Recognition of an Actinomycetes ATP-binding protein by a designed minibinder

The surface covered by the binder comprised the exposed edge of a β-strand, an adjoining loop and a hydrophobic patch formed largely by helical residues, with acidic and basic side chains around the rim. The target was an ATP-binding protein from Actinomycetes, possibly a single domain of it, and the binder was a 75-residue miniprotein. All structures, and every rise, fall or tie in affinity, were estimated by computation rather than measured.

Target sequence: MTEQTGTRELEEITSDDTLEHVHALLADLLRTCPVGDMDAMQFELALAEIGANIIEHARDGSTVHLRLEVEVTPDRIEARYRDDGHPARVDLDAVSLPEDVAERGRGLAIAVRVLDELSYRRSDGHNLWRLVRNRTA

Starting binder: GEGEIEERIEIEPDPDGYVLLGVNVVEDGNDEDQYLYVKRVPADDEEEIEEALEEIAEAREERLEEILRRRRRRR

Folding the sequences together gives this model.
Amino acid sequence: MTEQTGTRELEEITSDDTLEHVHALLADLLRTCPVGDMDAMQFELALAEIGANIIEHARDGSTVHLRLEVEVTPDRIEARYRDDGHPARVDLDAVSLPEDVAERGRGLAIAVRVLDELSYRRSDGHNLWRLVRNRTA
Amino acid sequence: GEGEIEERIEIEPDPDGYVLLGVNVVEDGNDEDQYLYVKRVPADDEEEIEEALEEIAEAREERLEEILRRRRRRR
């Protein structure tokens, strides 16, 4: 029972309800695979920031298909987003700036500071995000 | 080189004392082949910093090879 692993996933067309569905997915996973409170809170913050960026791109009237998988293992919490929206605007310089200067990309700046790893890849018409937070023993 | 950008991001030490290390690969105003990889590492752990930099370099090389392979297929 000390080595619990769990996975949840969702796949849907983005809507005003999608972020609520993301929060609910993580909450359900963490109910069955508990992690430390700080790890849970910070991971949820990052997950929501990246999710909001994906959903925001759909507000231009385009249809965006979103897939999310979240996994808990003894060592880490990991999530993978995949969407077919427009390319994200990632700027490594913006994530290093003070809060008031990082107005664009603020969600990314928050995410990189609460995760242990964050990656983004744009390829073949898809965005792929990977979020990792190592768990405190 | 074109599309080869490696950046080390450092934030000021706080009670946790971390730095951000990363790389961003972008082709001349082309956002269809973007790549970003960032790791958050204890600022006073030289071994973990070196391992993270090695991981980042490897990730960059793998991404650049993927981009090169796609260019060959388009031609």
């Amino acid at each position: 029972m000390t080595e619990q692993t769990g996975t949840r996933e969702l796949e849907e067309i983005t809507s005003d309800d999608t972020l609520e569905h993301v929060h609910a997915l993580l909450a359900d996973l963490l109910r069955t695979c508990p992690v430390g409170d700080m790890d849970a809170m910070q991971f949820e913050l990052a997950l929501a920031e990246i999710g909001a960026n994906i959903i925001e791109h759909a507000r231009d009237g385009s249809t965006v298909h979103l897939r999310l998988e979240v996994e808990v293992t003894p060592d880490r919490i990991e999530a993978r987003y995949r969407d077919d929206g427009h390319p994200a605007r990632v700027d490594l310089d913006a994530v290093s700036l003070p809060e008031d200067v990082a107005e664009r990309g603020r969600g990314l700046a928050i995410a990189v500071r609460v995760l242990d790893e964050l990656s983004y890849r744009r390829s073949d018409g898809h965005n792929l995000w990977r979020l990792v937070r190592n768990r405190t023993a | 080189g074109e599309g080869e950008i490696e950046e080390r991001i450092e934030i000021e030490p706080d009670p946790d004392g971390y730095v951000l290390l990363g790389v961003n690969v972008v082709e001349d105003g082309n956002d269809e082949d973007q790549y970003l990889y960032v790791k958050r590492v204890p600022a006073d752990d030289e071994e973990e910093i070196e391992e993270a930099l090695e991981e980042i370099a490897e990730a960059r090389e793998e991404r650049l090879e993927e981009i090169l392979r796609r260019r060959r297929r388009r031609r």

Below, residues numbered 75 or lower belong to the binder, and those numbered 87 or higher to the target. In the starting model, the binder's third strand and the loop preceding it lay along the target's edge strand, with backbone hydrogen bonds joining Gln34 to Arg122, Leu36 to Tyr120, Val38 to Leu118 and Arg40 to Asp116. Each mutant was made from the best design so far, the current lead, and compared with it.

1. L36H replaced a third-strand leucine that rested against the target's Val90, Leu92 and Leu108. The model suggested that affinity remained about where it was, and the starting design stayed the lead. His36 kept Val90 and the backbone bond to Tyr120, gave up both leucines, and packed against Tyr120 instead. The ring's new contact may have compensated for the lost aliphatic packing.

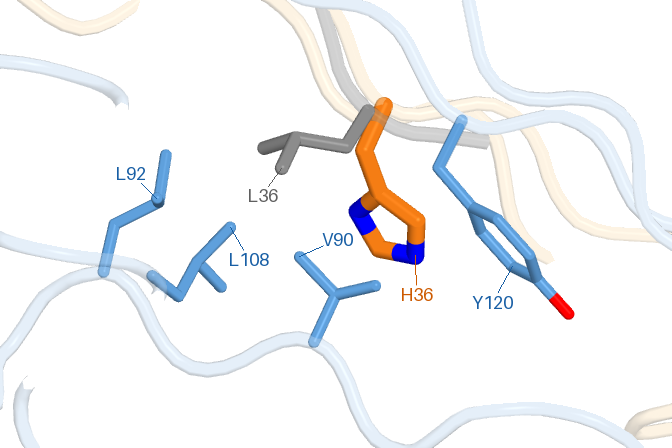
The L36H edit beside target Val90, Leu92, Leu108 and Tyr120, with the old side chain in gray, the new one in orange and target residues in blue. Here and below, any dashes link polar atoms that lie close in one sampled model; the discussion ignores those that don't recur across predictions.

2. L20N/N24F/Q34V altered the second strand and the following loop. Leu20 had touched Val112 and Arg113, Asn24 had touched Leu92, and Gln34 had lain against Tyr120 while hydrogen-bonding to the Ala88 backbone. This binder was predicted to underperform the current lead by a wide margin. Phe24 added Val90, but Asn20 lost Arg113, Val34 could not bond to Ala88, and the unedited Val38 lost Val112. Weaker packing around Val112 may have contributed, although no single edit could be blamed.

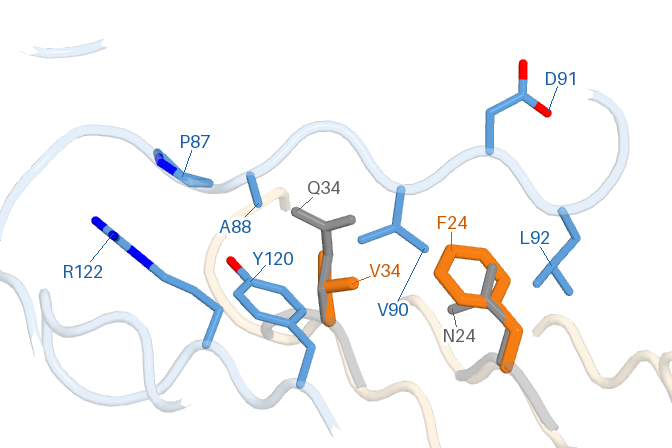
The Q34V and N24F edits near target Ala88, Val90, Leu92, Tyr120 and Arg122.

3. E12V/Y37L/E66D changed a first-strand glutamate with no steady target contact, a third-strand tyrosine hydrogen-bonded to Glu117, and a helical glutamate that grazed Arg121. Modelled binding surpassed that of the current lead, and all three edits were carried forward. Val12 lightly touched Ser96 and Arg113, Leu37 packed against Glu117, and Asp66 made no lasting contact. The binder's Asp14 also gained a salt bridge to Arg113. Valine suits a β-strand and may have helped seat the first strand, but the edits were not tested separately.

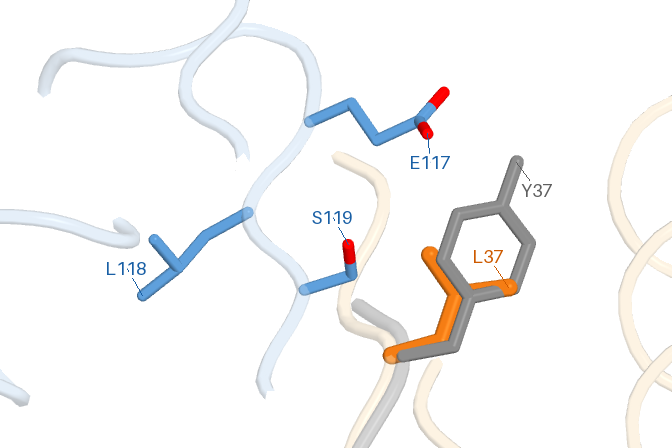
The Y37L edit beside target Glu117, Leu118 and Ser119.

4. L36E put an acid in place of the leucine that met Val90, Leu92 and Leu108. Computed affinity was far lower than that of the current lead, and the edit was discarded. Glu36 retained only Val90 and the backbone bond to Tyr120. Histidine had been tolerated here despite losing the same leucines, so the likely penalty was the cost of stripping water from a carboxylate in a nonpolar setting, without a ring to supply other packing.

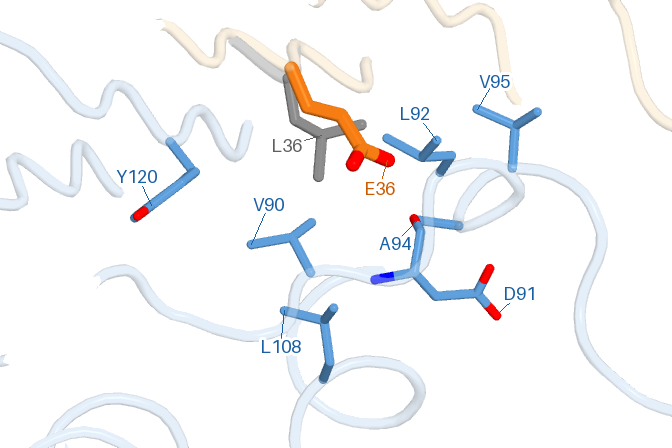
The L36E edit among target Val90, Leu92, Val95, Leu108 and Tyr120.

5. L20F/L36H/K39R changed Leu20, near Val112 and Arg113; Leu36, on the hydrophobic patch; and Lys39, which formed a salt bridge with Glu117. Predicted affinity stayed about the same, and the lead was unchanged. Phe20 packed against Val95 and Val112, His36 met Val90, Leu92 and Tyr120, and Arg39 preserved the salt bridge. Each replacement appeared able to do much of its predecessor's job.

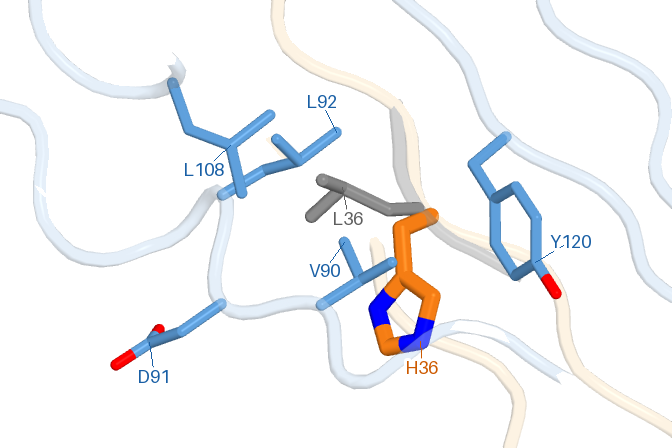
The L36H edit near target Val90, Leu92, Leu108 and Tyr120.

6. Y35N shortened a third-strand side chain that had leaned on the target's Arg121. The result was a predicted gain in affinity, and this mutant became the current lead. Asn35 only brushed Val90, Tyr120 and Arg121, so its own contacts did not explain the gain. Elsewhere, Arg8 acquired a hydrogen bond to Ser96, and Val12 and Leu20 reached Val95, although Leu20 lost Val112 and Gln34 lost its bond to Ala88. Removing the ring may have let the binder's sheet settle differently against the target.

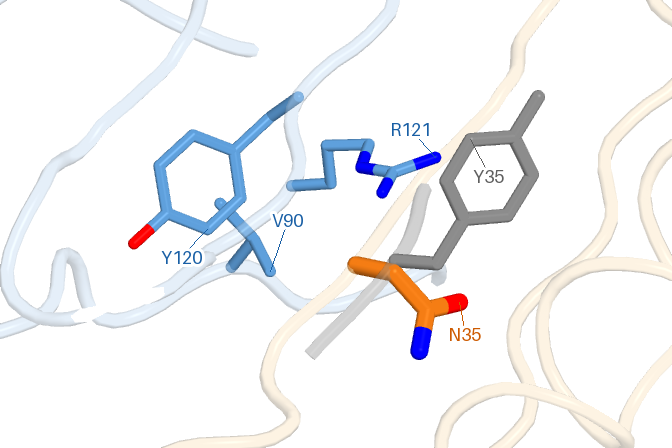
The Y35N edit beside target Val90, Tyr120 and Arg121.

7. R70Q removed a positive charge from the binder's helix, at a position with no persistent target contact in the current lead. The model suggested that this lowered affinity, and Arg70 was retained. Gln70 made no steady contact either, while Glu32 lost its packing against Arg122 and Gln34 its packing against Tyr120. An indirect effect on that loop was possible, but the contacts gave no clear cause.

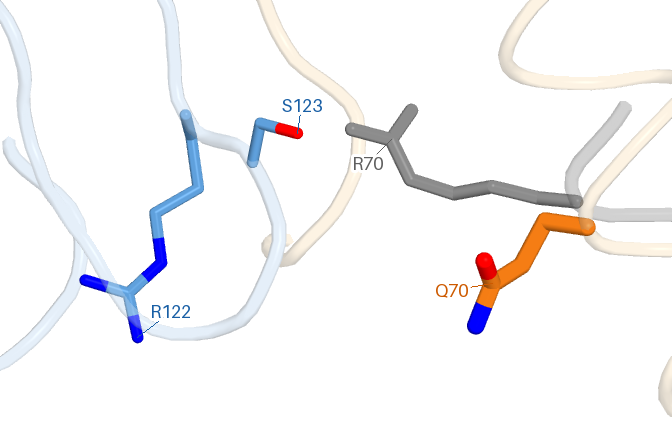
The R70Q edit with target Arg122 and Ser123.

8. R8E/E32D/D33A changed a first-strand arginine and two loop acids. Arg8 had formed salt bridges with Asp91 and Asp93, packed against Leu92 and hydrogen-bonded to Ser96. Glu32 had both packed and paired with Arg122, whereas Asp33 had no steady partner. The binder bearing these edits fell far short of the current lead in the predictions. Asp32 kept the salt bridge and Ala33 grazed Arg122, but Glu8 kept only Leu92 and placed a negative charge near Asp93. Turning attraction into repulsion was the most plausible cause, though the loop edits could have contributed.

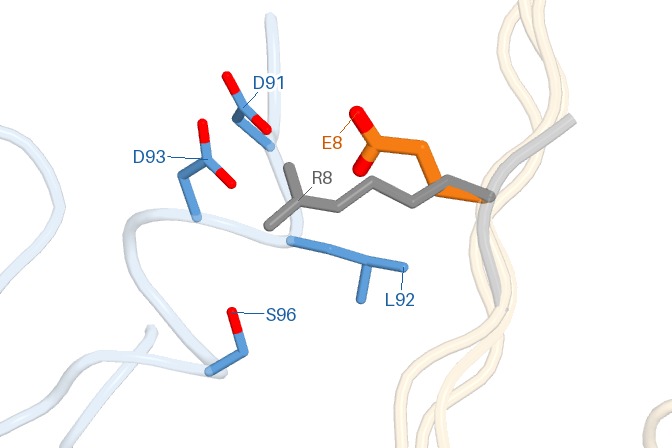
The R8E edit beside target Asp91, Leu92, Asp93 and Ser96.

9. D14L/V38I/R73Y replaced the aspartate paired with Arg113, a third-strand valine resting on Val95 and Val112, and a helical arginine with no stable target contact. Computed binding trailed that of the current lead, and none of the edits was kept. Leu14 exchanged the salt bridge for packing against Arg113, Ile38 additionally reached Leu92, and Tyr73 found no steady partner. Meanwhile, Arg8 lost Ser96, and Leu20 traded Val95 and Arg113 for Val112. The added bulk may have displaced neighbouring contacts.

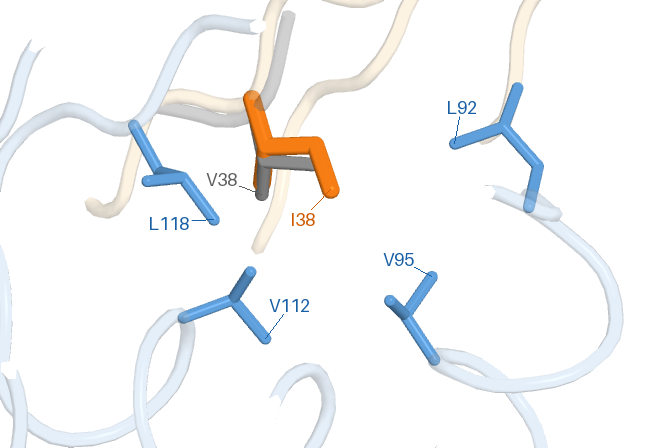
The V38I edit among target Leu92, Val95, Val112 and Leu118.

10. D14F/Q34F/N35Y introduced aromatic rings where Asp14 had paired with Arg113, Gln34 had rested on Tyr120, and Asn35 had skimmed the target's edge strand. Relative to the current lead, predicted affinity was much lower, and the set was dropped. Phe14 packed against Val112 and Arg113, Phe34 against Val90 and Tyr120, and Tyr35 against Arg121. However, Arg8 lost Asp91, Leu92 and Ser96. Restoring Tyr35 reversed the favorable edit of mutant 6 and probably cost something, but the phenylalanines could have shared the responsibility.

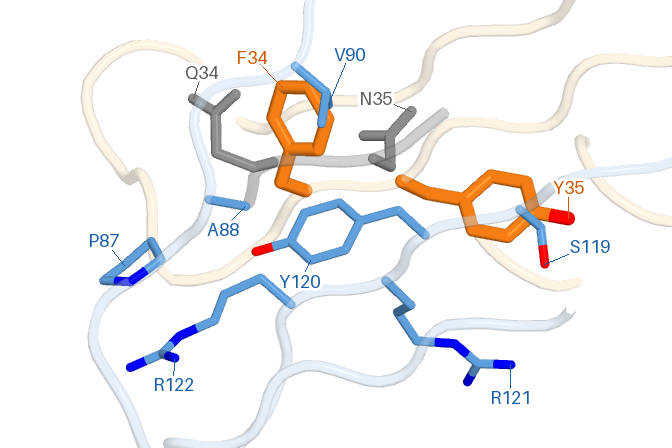
The Q34F and N35Y edits near target Val90, Tyr120, Arg121 and Arg122.

11. E32D/N35H/R63A changed the glutamate paired with Arg122, the lightly engaged Asn35, and a helical arginine that lay against the like-charged Arg121. Predicted affinity held roughly steady, so the lead stood. Asp32 maintained the salt bridge, His35 packed against Arg121, and Ala63 was out of steady contact. Relief of repulsion may have offset lost packing. The tolerance of Asp32 here also suggested that it was not the main problem in mutant 8.

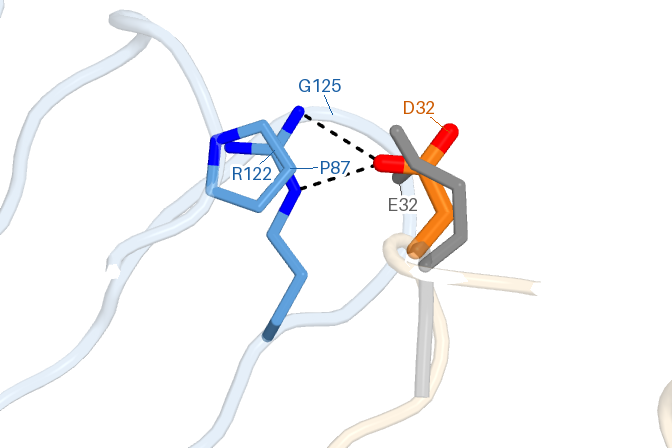
The E32D edit near target Pro87, Arg122 and Gly125.

12. R8T/N24Y/K39R replaced the arginine engaging Asp91, Leu92, Asp93 and Ser96, the asparagine touching Leu92, and the lysine paired with Glu117. A loss of affinity was predicted, and the edits were set aside. Thr8 retained only Leu92, Tyr24 added Val90, and Arg39 packed against Glu117 without a salt bridge. The extra aromatic packing apparently failed to make up for the missing ion pairs, although the individual effects were unresolved.

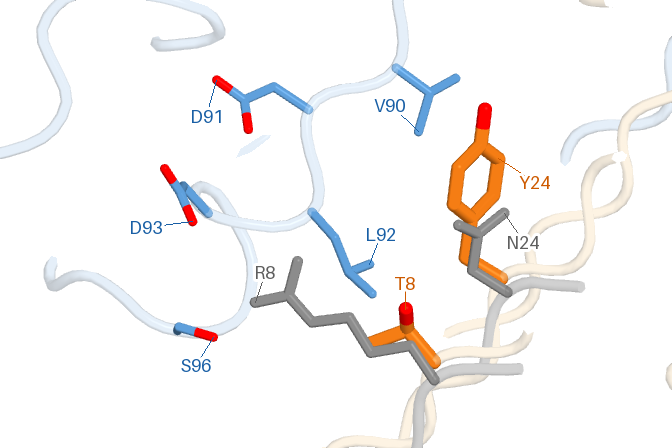
The R8T and N24Y edits beside target Val90, Asp91, Leu92, Asp93 and Ser96.

13. R8Q substituted a neutral amide for the arginine that bridged Asp91 and Asp93 and also met Leu92 and Ser96. According to the model, affinity fell far below that of the current lead, and Arg8 was retained. Gln8 still packed against Leu92 and hydrogen-bonded to Asp91, but the salt bridges and the Ser96 bond disappeared, and Val12 and Leu20 lost Val95. This lone edit implied that arginine's charge and reach mattered, consistent with mutants 8 and 12.

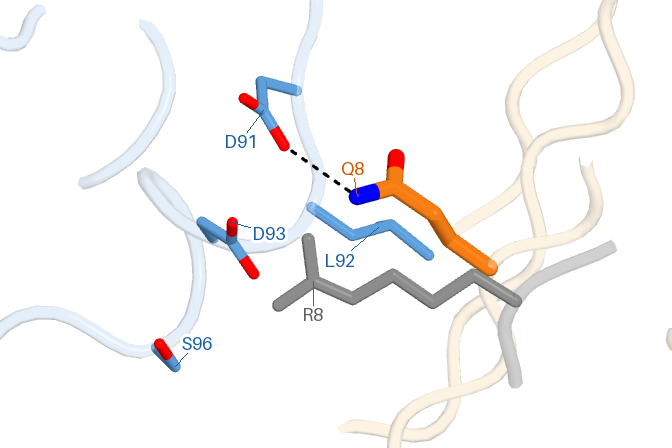
The R8Q edit beside target Asp91, Leu92, Asp93 and Ser96.

14. R63W exchanged the helical arginine lying against the target's Arg121 for a large aromatic residue. This binder was predicted to perform much like the current lead, which it did not replace. Trp63 made only glancing contact with Tyr120 and Arg121. Together with the alanine in mutant 11, this suggested a permissive position where removing the like charge offered little net benefit.

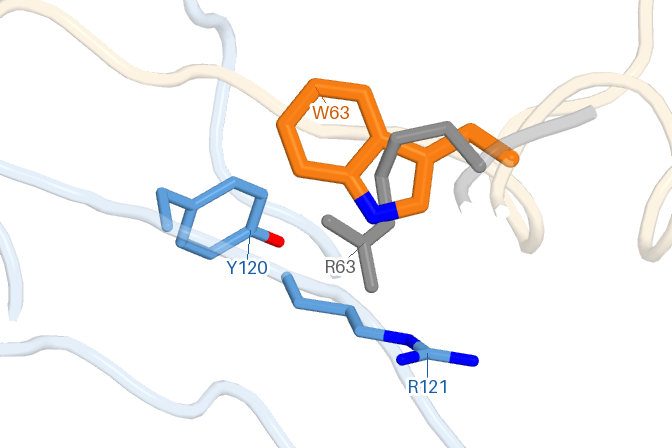
The R63W edit beside target Tyr120 and Arg121.

15. D14M replaced the first-strand aspartate that formed a salt bridge with Arg113. Modelled binding resembled that of the current lead, and Asp14 stayed. Met14 packed against Arg113, while the binder's Arg40 gained a salt bridge to Asp116. The original ion pair therefore seemed replaceable, and its loss alone was unlikely to explain mutants 9 and 10.

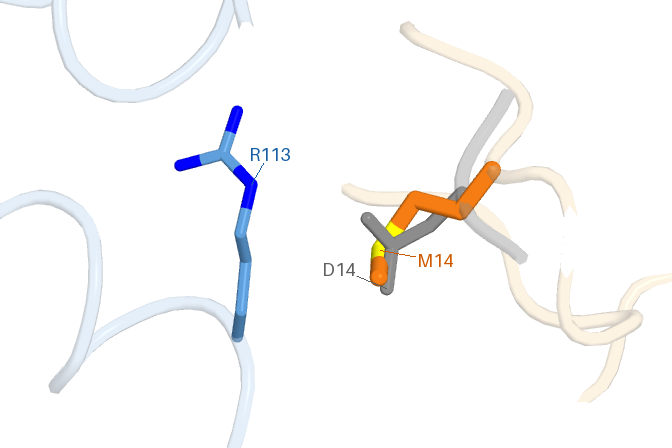
The D14M edit beside target Arg113.

16. V38I added a methyl group to the valine seated on Val95 and Val112. Computed affinity was lower than that of the current lead, and valine was kept. Ile38 again reached Leu92, but Arg8 lost Asp91 and Ser96, and Val12 lost Ser96. The site appeared to be filled already, so that extra bulk disturbed the first strand. This edit alone could have accounted for the decline in mutant 9.

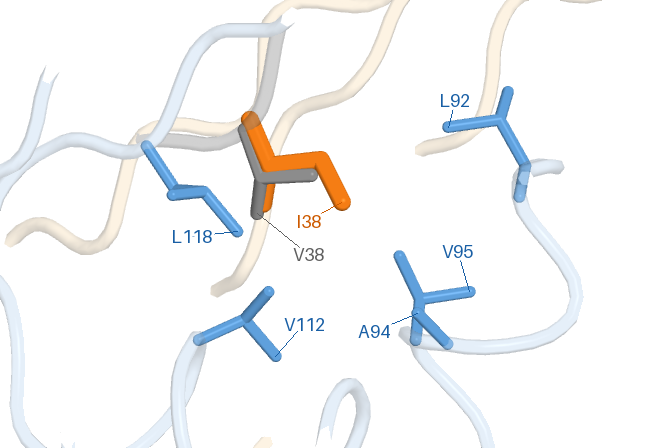
The V38I edit among target Leu92, Val95, Val112 and Leu118.

The best design overall was mutant 6, which carried E12V/Y35N/Y37L/E66D. It was predicted to bind better than the starting design, with a confidently modelled interface. In its final model, Asp66 also formed a salt bridge with Arg121.

Final binder: GEGEIEERIEIVPDPDGYVLLGVNVVEDGNDEDQNLLVKRVPADDEEEIEEALEEIAEAREERLEDILRRRRRRR

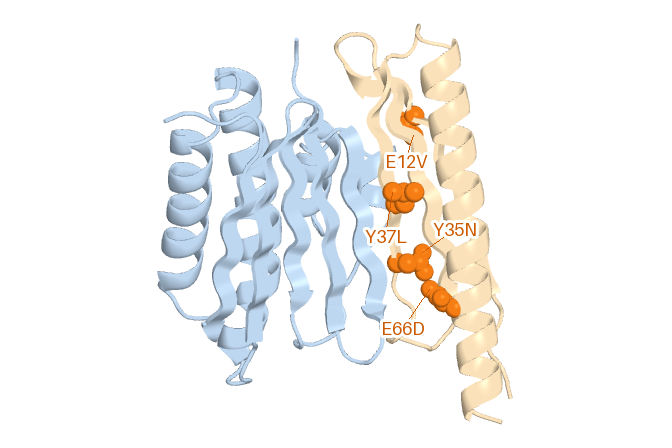
The whole final complex, with the target in pale blue, the binder in pale orange and side chains that differ from the start as orange spheres.

The predictions favored a binder that paired its backbone with the target's edge strand through positions 34, 36, 38 and 40 and covered the adjoining hydrophobic patch without crowding it. Position 36 called for an uncharged side chain, leucine or histidine, against Val90 and its neighbours, and position 38 for valine rather than isoleucine against Val95 and Val112. Val12 and Leu20 completed the cover over Val95. At the rim, the clearest preference was for arginine at position 8, facing Asp91 and Asp93, and asparagine was preferred to tyrosine at position 35. An acid at 32 and a base at 39 complemented Arg122 and Glu117, though neither charge was tested by removal, while positions 14 and 63 allowed more variety. The predictions argued against neutralizing or reversing Arg8, placing an acid at 36, enlarging Val38 and, for less evident reasons, replacing Arg70 with glutamine.